The target is bacterial ribosome-binding factor A.

Target sequence: MSDNIKLLRTQSILKEIIPEALSQLNDPLLRGLCVVDVECKRGKYDAFIYLDKMGLSELEQAEILNKLKKVNGYLQSYCREAEGWFRAPKFHFKFDDTLERQNQMDALFDKISKELKKDD

Starting antibody Fv, numbered sequentially along each chain: VH: QVQLQQSGPGLVKPSQTLSLTCGISGDSISSTSLSWNWLRQSPSRGLEWLGRTFLKSSWRNDYAVSMKSRITINPDTSRNQFSLQLNSVTPEDTAVYYCARRDRGPPLRSQHEFEVWGRGTLVTVSS VL: QSVLTQPPSASGTPGQRVTISCSGSSSNKEIEDVNWYQQVPGKPPKLLIYYDLPLQSGVSDRFSGSKSGTSASLAISGLQSEDEADYYCEANDESLRARVFGGGTKLTVL

The two are predicted to dock like this:
Amino acid sequence: MSDNIKLLRTQSILKEIIPEALSQLNDPLLRGLCVVDVECKRGKYDAFIYLDKMGLSELEQAEILNKLKKVNGYLQSYCREAEGWFRAPKFHFKFDDTLERQNQMDALFDKISKELKKDD
Amino acid sequence: QVQLQQSGPGLVKPSQTLSLTCGISGDSISSTSLSWNWLRQSPSRGLEWLGRTFLKSSWRNDYAVSMKSRITINPDTSRNQFSLQLNSVTPEDTAVYYCARRDRGPPLRSQHEFEVWGRGTLVTVSS
Amino acid sequence: QSVLTQPPSASGTPGQRVTISCSGSSSNKEIEDVNWYQQVPGKPPKLLIYYDLPLQSGVSDRFSGSKSGTSASLAISGLQSEDEADYYCEANDESLRARVFGGGTKLTVL
Repeated sequence: MSDNIKLLRTQSILKEIIPEALSQLNDPLLRGLCVVDVECKRGKYDAFIYLDKMGLSELEQAEILNKLKKVNGYLQSYCREAEGWFRAPKFHFKFDDTLERQNQMDALFDKISKELKKDD
Repeated sequence: QVQLQQSGPGLVKPSQTLSLTCGISGDSISSTSLSWNWLRQSPSRGLEWLGRTFLKSSWRNDYAVSMKSRITINPDTSRNQFSLQLNSVTPEDTAVYYCARRDRGPPLRSQHEFEVWGRGTLVTVSS
Repeated sequence: QSVLTQPPSASGTPGQRVTISCSGSSSNKEIEDVNWYQQVPGKPPKLLIYYDLPLQSGVSDRFSGSKSGTSASLAISGLQSEDEADYYCEANDESLRARVFGGGTKLTVL
């Protein structure tokens, strides 16, 4: 299986479990976040989690990003337990332009989809 | 409620294979939200996690690096149980062995028990 | 030698608050995924504290966990005689690819 296909699977997994992990936090600002995309860098070492702005001000966005830095350990713990990974990526949160990010991801997915095989 | 019932011999000779079974009642071994673990406890080594098996898209095994060359954990879906085999045992493998069911994530809001242990089985490795 | 270091014993009187520490044994290694177990003699260990998150499981309010860099602590408030037991910390060790346990702390209620 190619490295790109494994990376896309990891990104797909994180798109599912990161919102689940956030939904269990006490802070309602973090529970309400909408994950729109995930991009892994350097394999599984770093994962960028893109959030919908949802009409939040720049000040509110900065406050949320600061709070999210404090829960990285919890998110890594959740991934290790749920997926059986012994190494979880460091998570980097960003508020992003959904349309531009979607266009870039659609192009990548089209390329990768032609290479996917039914091995599993 | 969930219960784990361990069985297997309490005495094993050096160089032989230690073999234990953990029966599950109240849960299905095929639950994708659970993992099935073996641990042990001895005075000289304390508590040690040995490994686990769990079902995602297929069955997976995770073994402690220290045990990887000697350990096998197998699910048995037809009998709703899982086993431990530890090869080439020495007296240092004498311990109380535990099986345990553990959730594959942090506790949710439900009152579901996150981790349930069996009662333990003393296994002595001696001539 | 366990990867995690705990004091071998701790004590307190009824009603007091007691803390039990757990630290990595070498090299300023940060501790992640810390859990706490209680073991009454003759019984298997029982999961007491799952990680030190705000969503800590609903195990008795008198027990709480915390983490600071390379160490973690279990705090027991309102100490009671039935709290007399052995307490173990557990953490994930990436290099050993294993859950690793501390050596245990025997808590005595005076």

All structures and binding outcomes here come from computation, and none has been measured.

## Heavy Arg52

Which direction does binding move when heavy Arg52 changes to Lys?

Prediction: Downward. In the parent, here the starting design, this CDR-H2 arginine only grazes target Arg80, Glu81 and Gly84. The mutant cannot be placed reliably. Lysine keeps the charge, so arginine's reach or broad tip may matter, though such faint contacts explain little.

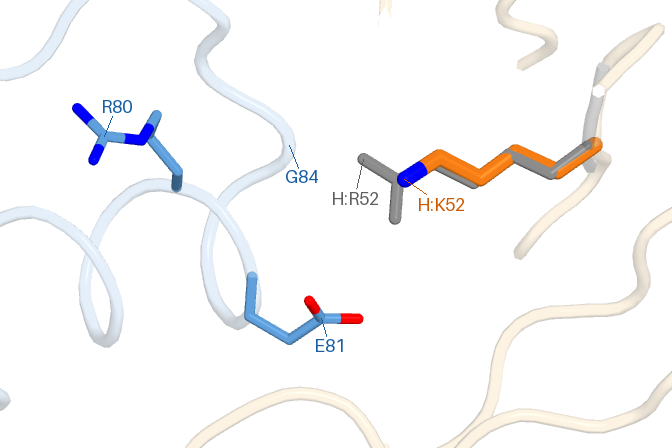
Heavy Arg52 (gray) to Lys (orange), overlaid on the parent's pose, with target Arg80, Glu81 and Gly84 (blue). The close-ups each come from a single predicted structure, whose polar contacts are dashed; the discussion ignores those that don't recur across predictions.

## Heavy Arg104 and light Asp33

Would you expect heavy Arg104 to Pro, with light Asp33 to Glu, to push affinity up or down?

Prediction: Down. In the parent, Arg104 of CDR-H3 hydrogen-bonds to the backbone of target Ala82, while Asp33 of CDR-L1 touches target Ser77 and forms a salt bridge with Arg80. The mutant's pose is uncertain. Proline lacks a backbone NH and restricts the loop, making it a suspect, but the swaps are not separated here.

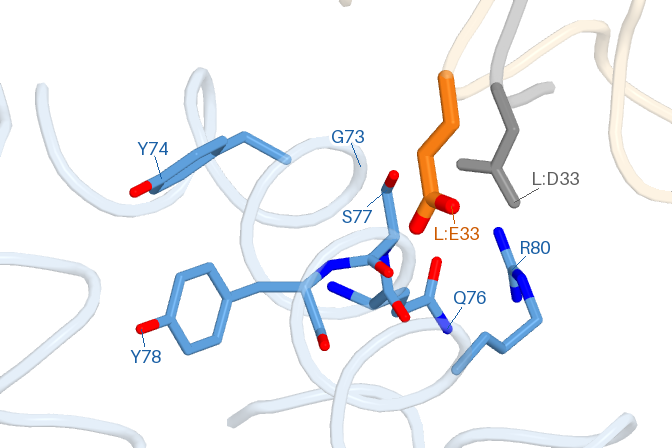
Light Asp33 to Glu, overlaid on the parent's pose, near target Ser77 and Arg80.

## Heavy Pro106

If we change heavy Pro106 to Ser, do we lose affinity?

Prediction: Yes, affinity falls. The CDR-H3 proline rests against target Tyr74 and Tyr78, and with serine no dependable pose emerges. A small polar side chain probably covers these rings poorly and leaves the loop more flexible.

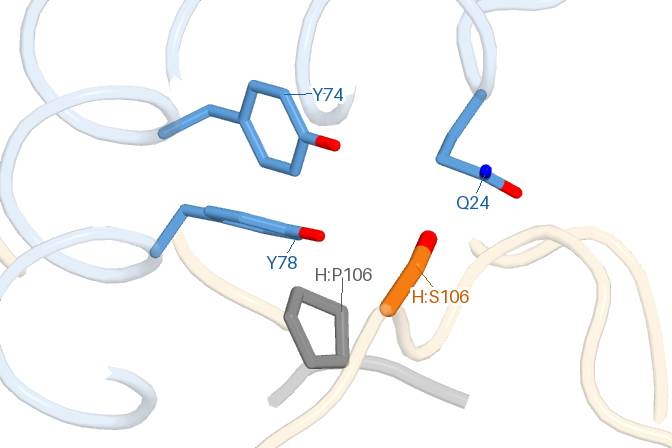
Heavy Pro106 to Ser, with target Tyr74 and Tyr78.

## Heavy Gly105 and light Leu55

Does heavy Gly105 to Phe, with light Leu55 to Arg, loosen the hold on the target?

Prediction: No, the hold becomes firmer. Gly105 has no stable contact, whereas Phe105 lies against target Tyr78 and Ala82. Position 55, in CDR-L2, makes no lasting contact either way. Elsewhere, heavy Arg52 gains a salt bridge with target Glu81, and heavy Asp62 leaves target Phe86. The new ring covering nonpolar surface is the likelier cause, although neither swap is tested alone. Both enter the parent.

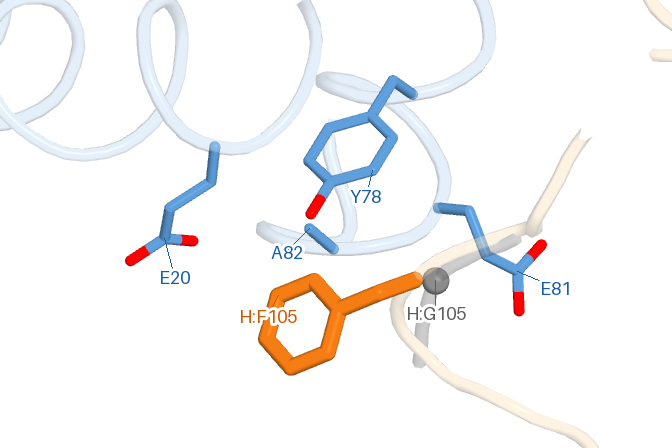
Heavy Gly105 to Phe, with target Tyr78, Glu81 and Ala82.

## Light Asp33

Which way does binding go with light Asp33 to Glu on its own?

Prediction: Sharply upward. Glutamate keeps the salt bridge to target Arg80 and, though it drops a hydrogen bond to Ser77, extends along the helix to Gly73 and Gln76. The pose shifts: heavy Arg104 now engages target Glu81, and heavy Lys56 trades its salt bridge with target Glu83 for a hydrogen bond to the Ala82 backbone.

The extra methylene seems to allow a better seating. This also points toward Pro104 in the earlier paired loss, though that parent differed. Glu33 is carried forward.

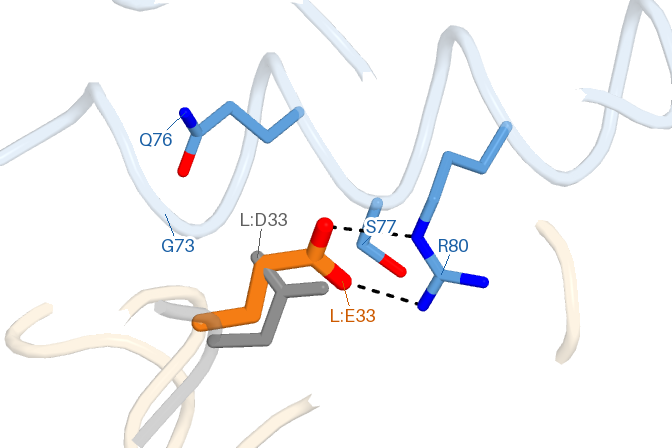
Light Asp33 to Glu, with the parent overlaid on the new pose, beside target Gly73, Gln76, Ser77 and Arg80.

## Heavy Arg104 and Arg109

What is your view of heavy Arg104 to Tyr plus heavy Arg109 to Thr: affinity up or down?

Prediction: Far down. Arg104 now forms a salt bridge with target Glu81 and hydrogen-bonds to its backbone. Arg109, also in CDR-H3, lies against target Gln24, Leu25 and Arg31. The mutant has no trustworthy pose. Any relief of repulsion from Arg31 is apparently outweighed by lost contacts, with either swap possibly responsible.

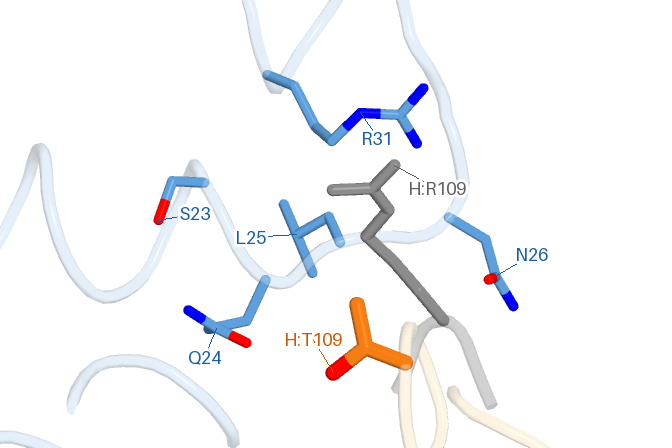
Heavy Arg109 to Thr, overlaid on the parent's pose, near target Gln24, Leu25 and Arg31.

## Heavy Arg104 and light Tyr50

If we pair heavy Arg104 to Tyr with light Tyr50 to Arg, do we lose affinity?

Prediction: Yes, a great deal. Framework Tyr50 only brushes target Tyr74 and Ser77 in the parent, and the mutant's placement is again unresolved. Both Tyr104 mutants remove the positive charge facing target Glu81, which suggests a shared cause without proving it.

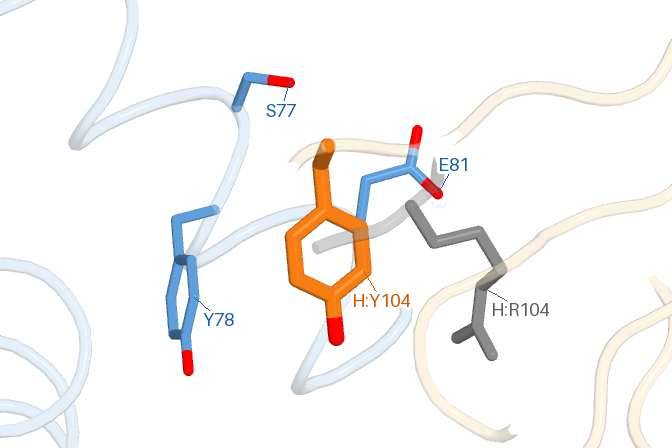
Heavy Arg104 to Tyr, with target Ser77, Tyr78 and Glu81.

## Heavy Ser33

May I ask whether heavy Ser33 to Ala weakens the hold?

Prediction: No, the hold is about the same. Neither residue at this CDR-H1 position keeps contact with the target, so the hydroxyl seems dispensable. Light Glu32 picks up a hydrogen bond to target Gln76 without evident benefit. The parent stays.

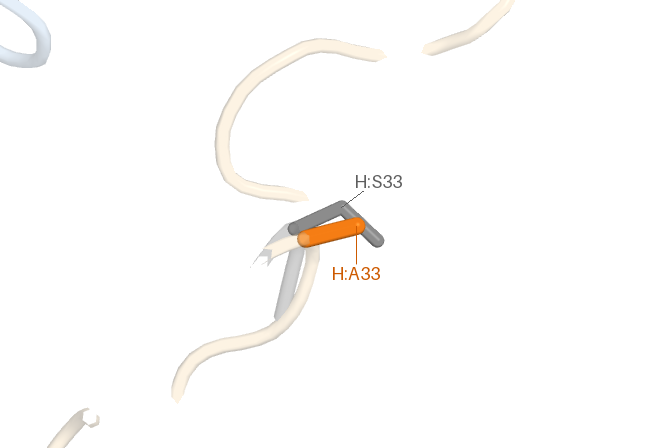
Heavy Ser33 to Ala, with the parent overlaid on the new pose and no target residue near enough to draw.

## Heavy Pro107

Where does binding move with heavy Pro107 to Asp?

Prediction: Upward. Both residues merely skim target Gln24. Light Glu32 hydrogen-bonds to target Gln76, as in the preceding mutant, and heavy Leu108 loses a backbone hydrogen bond to target Asn26. These contacts do not explain the gain, which may reflect CDR-H3's flexibility or charge. Asp107 joins the parent.

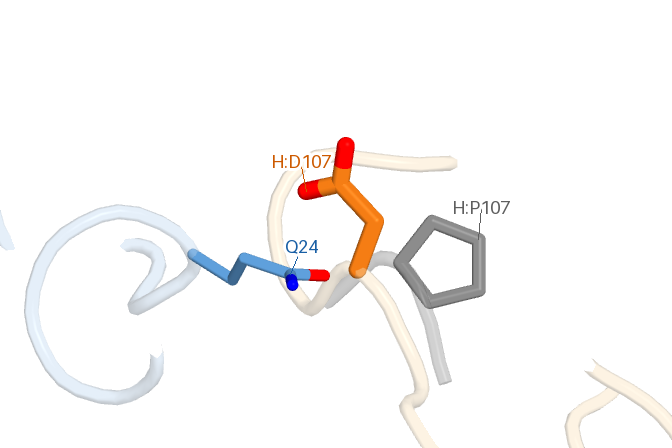
Heavy Pro107 to Asp, beside target Gln24.

## Light Ile31 and Glu32

Do you think light Ile31 to Asp, with light Glu32 to Tyr, sends affinity up or down?

Prediction: Up. In CDR-L1, Asp31 comes just within reach of target Lys90, where isoleucine had no stable contact. Tyr32 gives up the hydrogen bond to target Gln76 and finds no regular partner. Light Glu33 moves from target Gln76 toward Asn72, and heavy Pro106 leaves target Tyr74. An acid near Lys90 may help, but the contact is faint and neither swap is isolated. Both are kept.

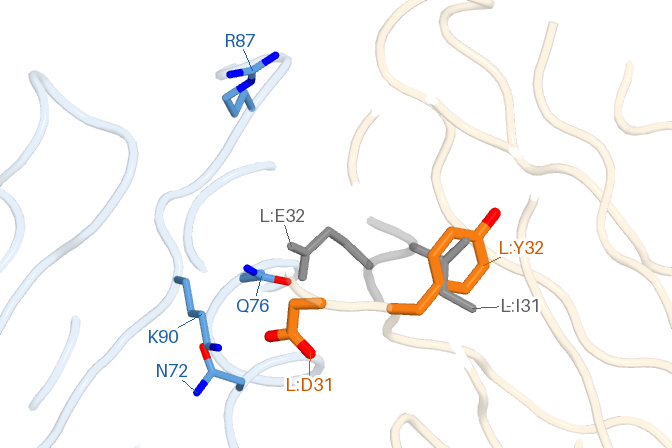
Light Ile31 to Asp and Glu32 to Tyr, with target Asn72, Gln76, Arg87 and Lys90.

## Heavy Asp107 and light Glu30

If we make heavy Asp107 to Asn and light Glu30 to Gln, does it cost affinity?

Prediction: Yes, affinity drops. Asn107 gains a hydrogen bond to target Gln24, while Gln30 in CDR-L1 loses glutamate's marginal contact with target Lys90. Each swap neutralizes an acid, so charge at one or both sites may matter more than the new bond.

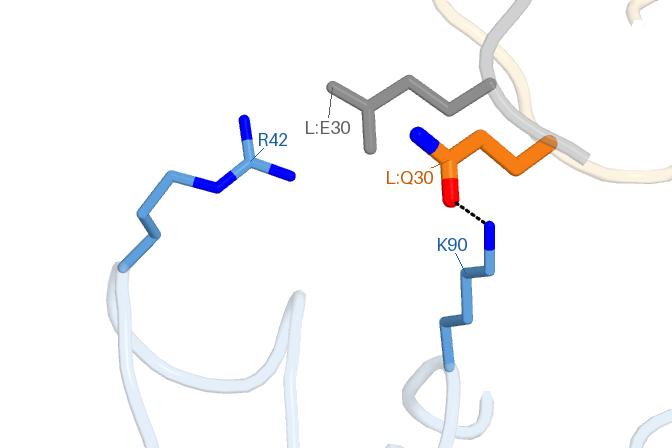
Light Glu30 to Gln, with target Arg42 and Lys90.

## Light Glu33

Is the hold reduced if light Glu33 goes back to Asp?

Prediction: Yes, it is reduced. In this parent, Glu33 touches target Asn72 and Gly73 and hydrogen-bonds to the Gly73 backbone. Aspartate still touches Gly73 and makes a salt bridge with target Arg80, but loses the rest. Light Tyr50 also leaves target Tyr74. Reach appears to count for more here than the salt bridge.

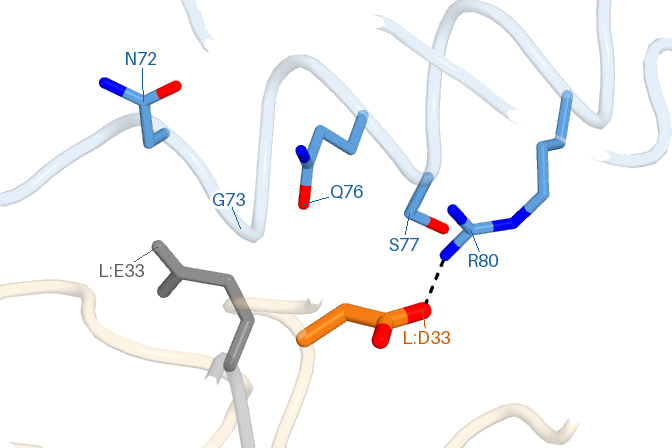
Light Glu33 to Asp, with target Asn72, Gly73 and Arg80.

## Light Asn92

In which direction does light Asn92 to Gly take binding?

Prediction: Steeply downward. The CDR-L3 asparagine sits against target Arg80, whereas glycine only grazes target Phe86. The pose shifts, and despite new contacts elsewhere, heavy Arg104 loses its salt bridge to target Glu81 and heavy Phe105 parts from that residue too. Asn92 may brace the whole arrangement.

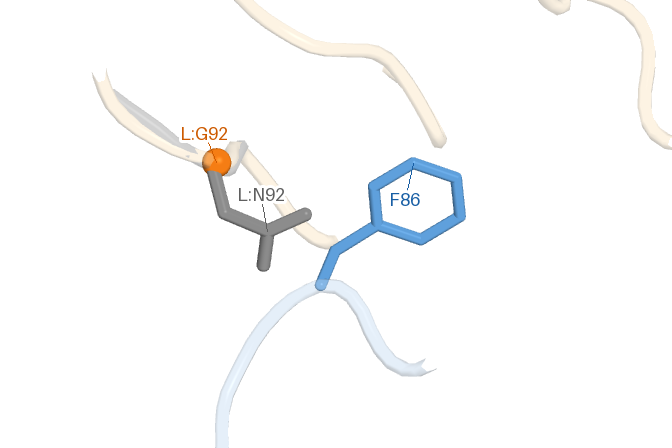
Light Asn92 to Gly, with the parent overlaid on the new pose, near target Phe86.

## Light Arg97

Would you say light Arg97 to Lys raises or lowers affinity?

Prediction: Neither, it seems. Both side chains lie against target Phe86, so a long, positively charged residue of either kind appears adequate at this CDR-L3 site. The parent keeps arginine.

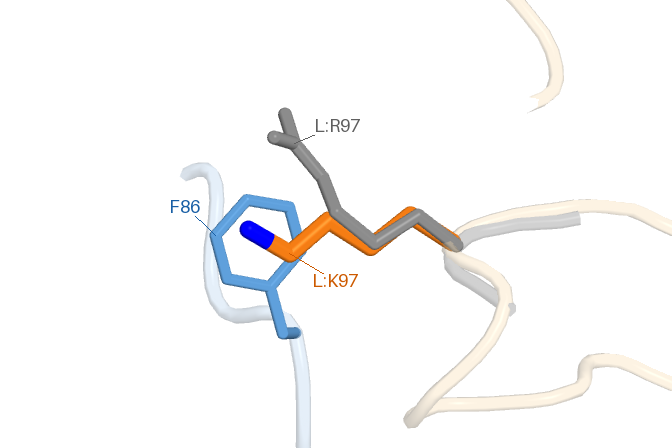
Light Arg97 to Lys, beside target Phe86.

## Heavy Arg104

If we change heavy Arg104 to Glu, do we lose affinity?

Prediction: Yes, heavily. The swap puts a negative charge where arginine pairs with target Glu81, and no credible pose remains. Repulsion may add to the damage, but proline and tyrosine also feature in losses, so removing arginine's contacts is the explanation that fits them all.

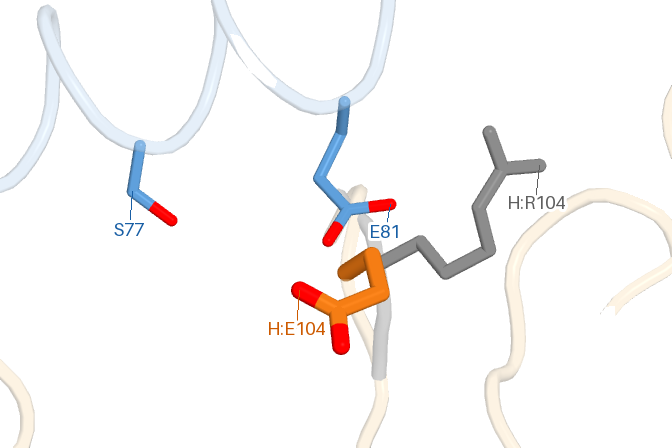
Heavy Arg104 to Glu, overlaid on the parent's pose, with target Ser77 and Glu81.

## What the target wants

The best design carries heavy Phe105 and Asp107 with light Asp31, Tyr32, Glu33 and Arg55. It has a confidently modelled interface and is predicted to bind far better than the start.

Final sequence: VH: QVQLQQSGPGLVKPSQTLSLTCGISGDSISSTSLSWNWLRQSPSRGLEWLGRTFLKSSWRNDYAVSMKSRITINPDTSRNQFSLQLNSVTPEDTAVYYCARRDRFPDLRSQHEFEVWGRGTLVTVSS VL: QSVLTQPPSASGTPGQRVTISCSGSSSNKEDYEVNWYQQVPGKPPKLLIYYDLPRQSGVSDRFSGSKSGTSASLAISGLQSEDEADYYCEANDESLRARVFGGGTKLTVL

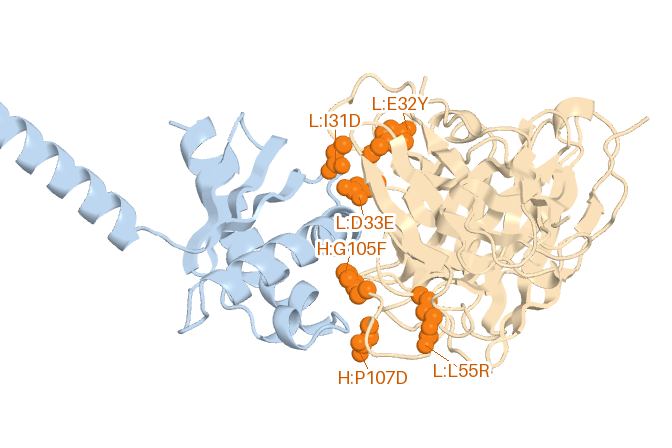
The final complex, with the target pale blue, the binder pale orange and the changed side chains as orange spheres.

The predictions favor a binder centered on the target helix running from Lys69 to Glu83. Target Glu81 is best met by arginines at heavy 52 and 104, and Tyr78 and Ala82 appear to suit the ring of heavy Phe105. Light 33 needs glutamate's length, reaching the target's Gly73 backbone, and light Asn92 belongs against target Arg80. Around this core, heavy Leu108 and light Tyr50, Tyr51 and Leu53 cover target Tyr74, while light Glu94 pairs with target Arg87.

Aspartate is favored over proline at heavy 107 and, more tentatively, acids are favored near target Lys90. Heavy 33 tolerates alanine and light 97 tolerates lysine. The predictions argue against replacing heavy Arg104, putting lysine at heavy 52 or serine at heavy 106, and shortening light Glu33 or Asn92, even when doing so creates a new salt bridge.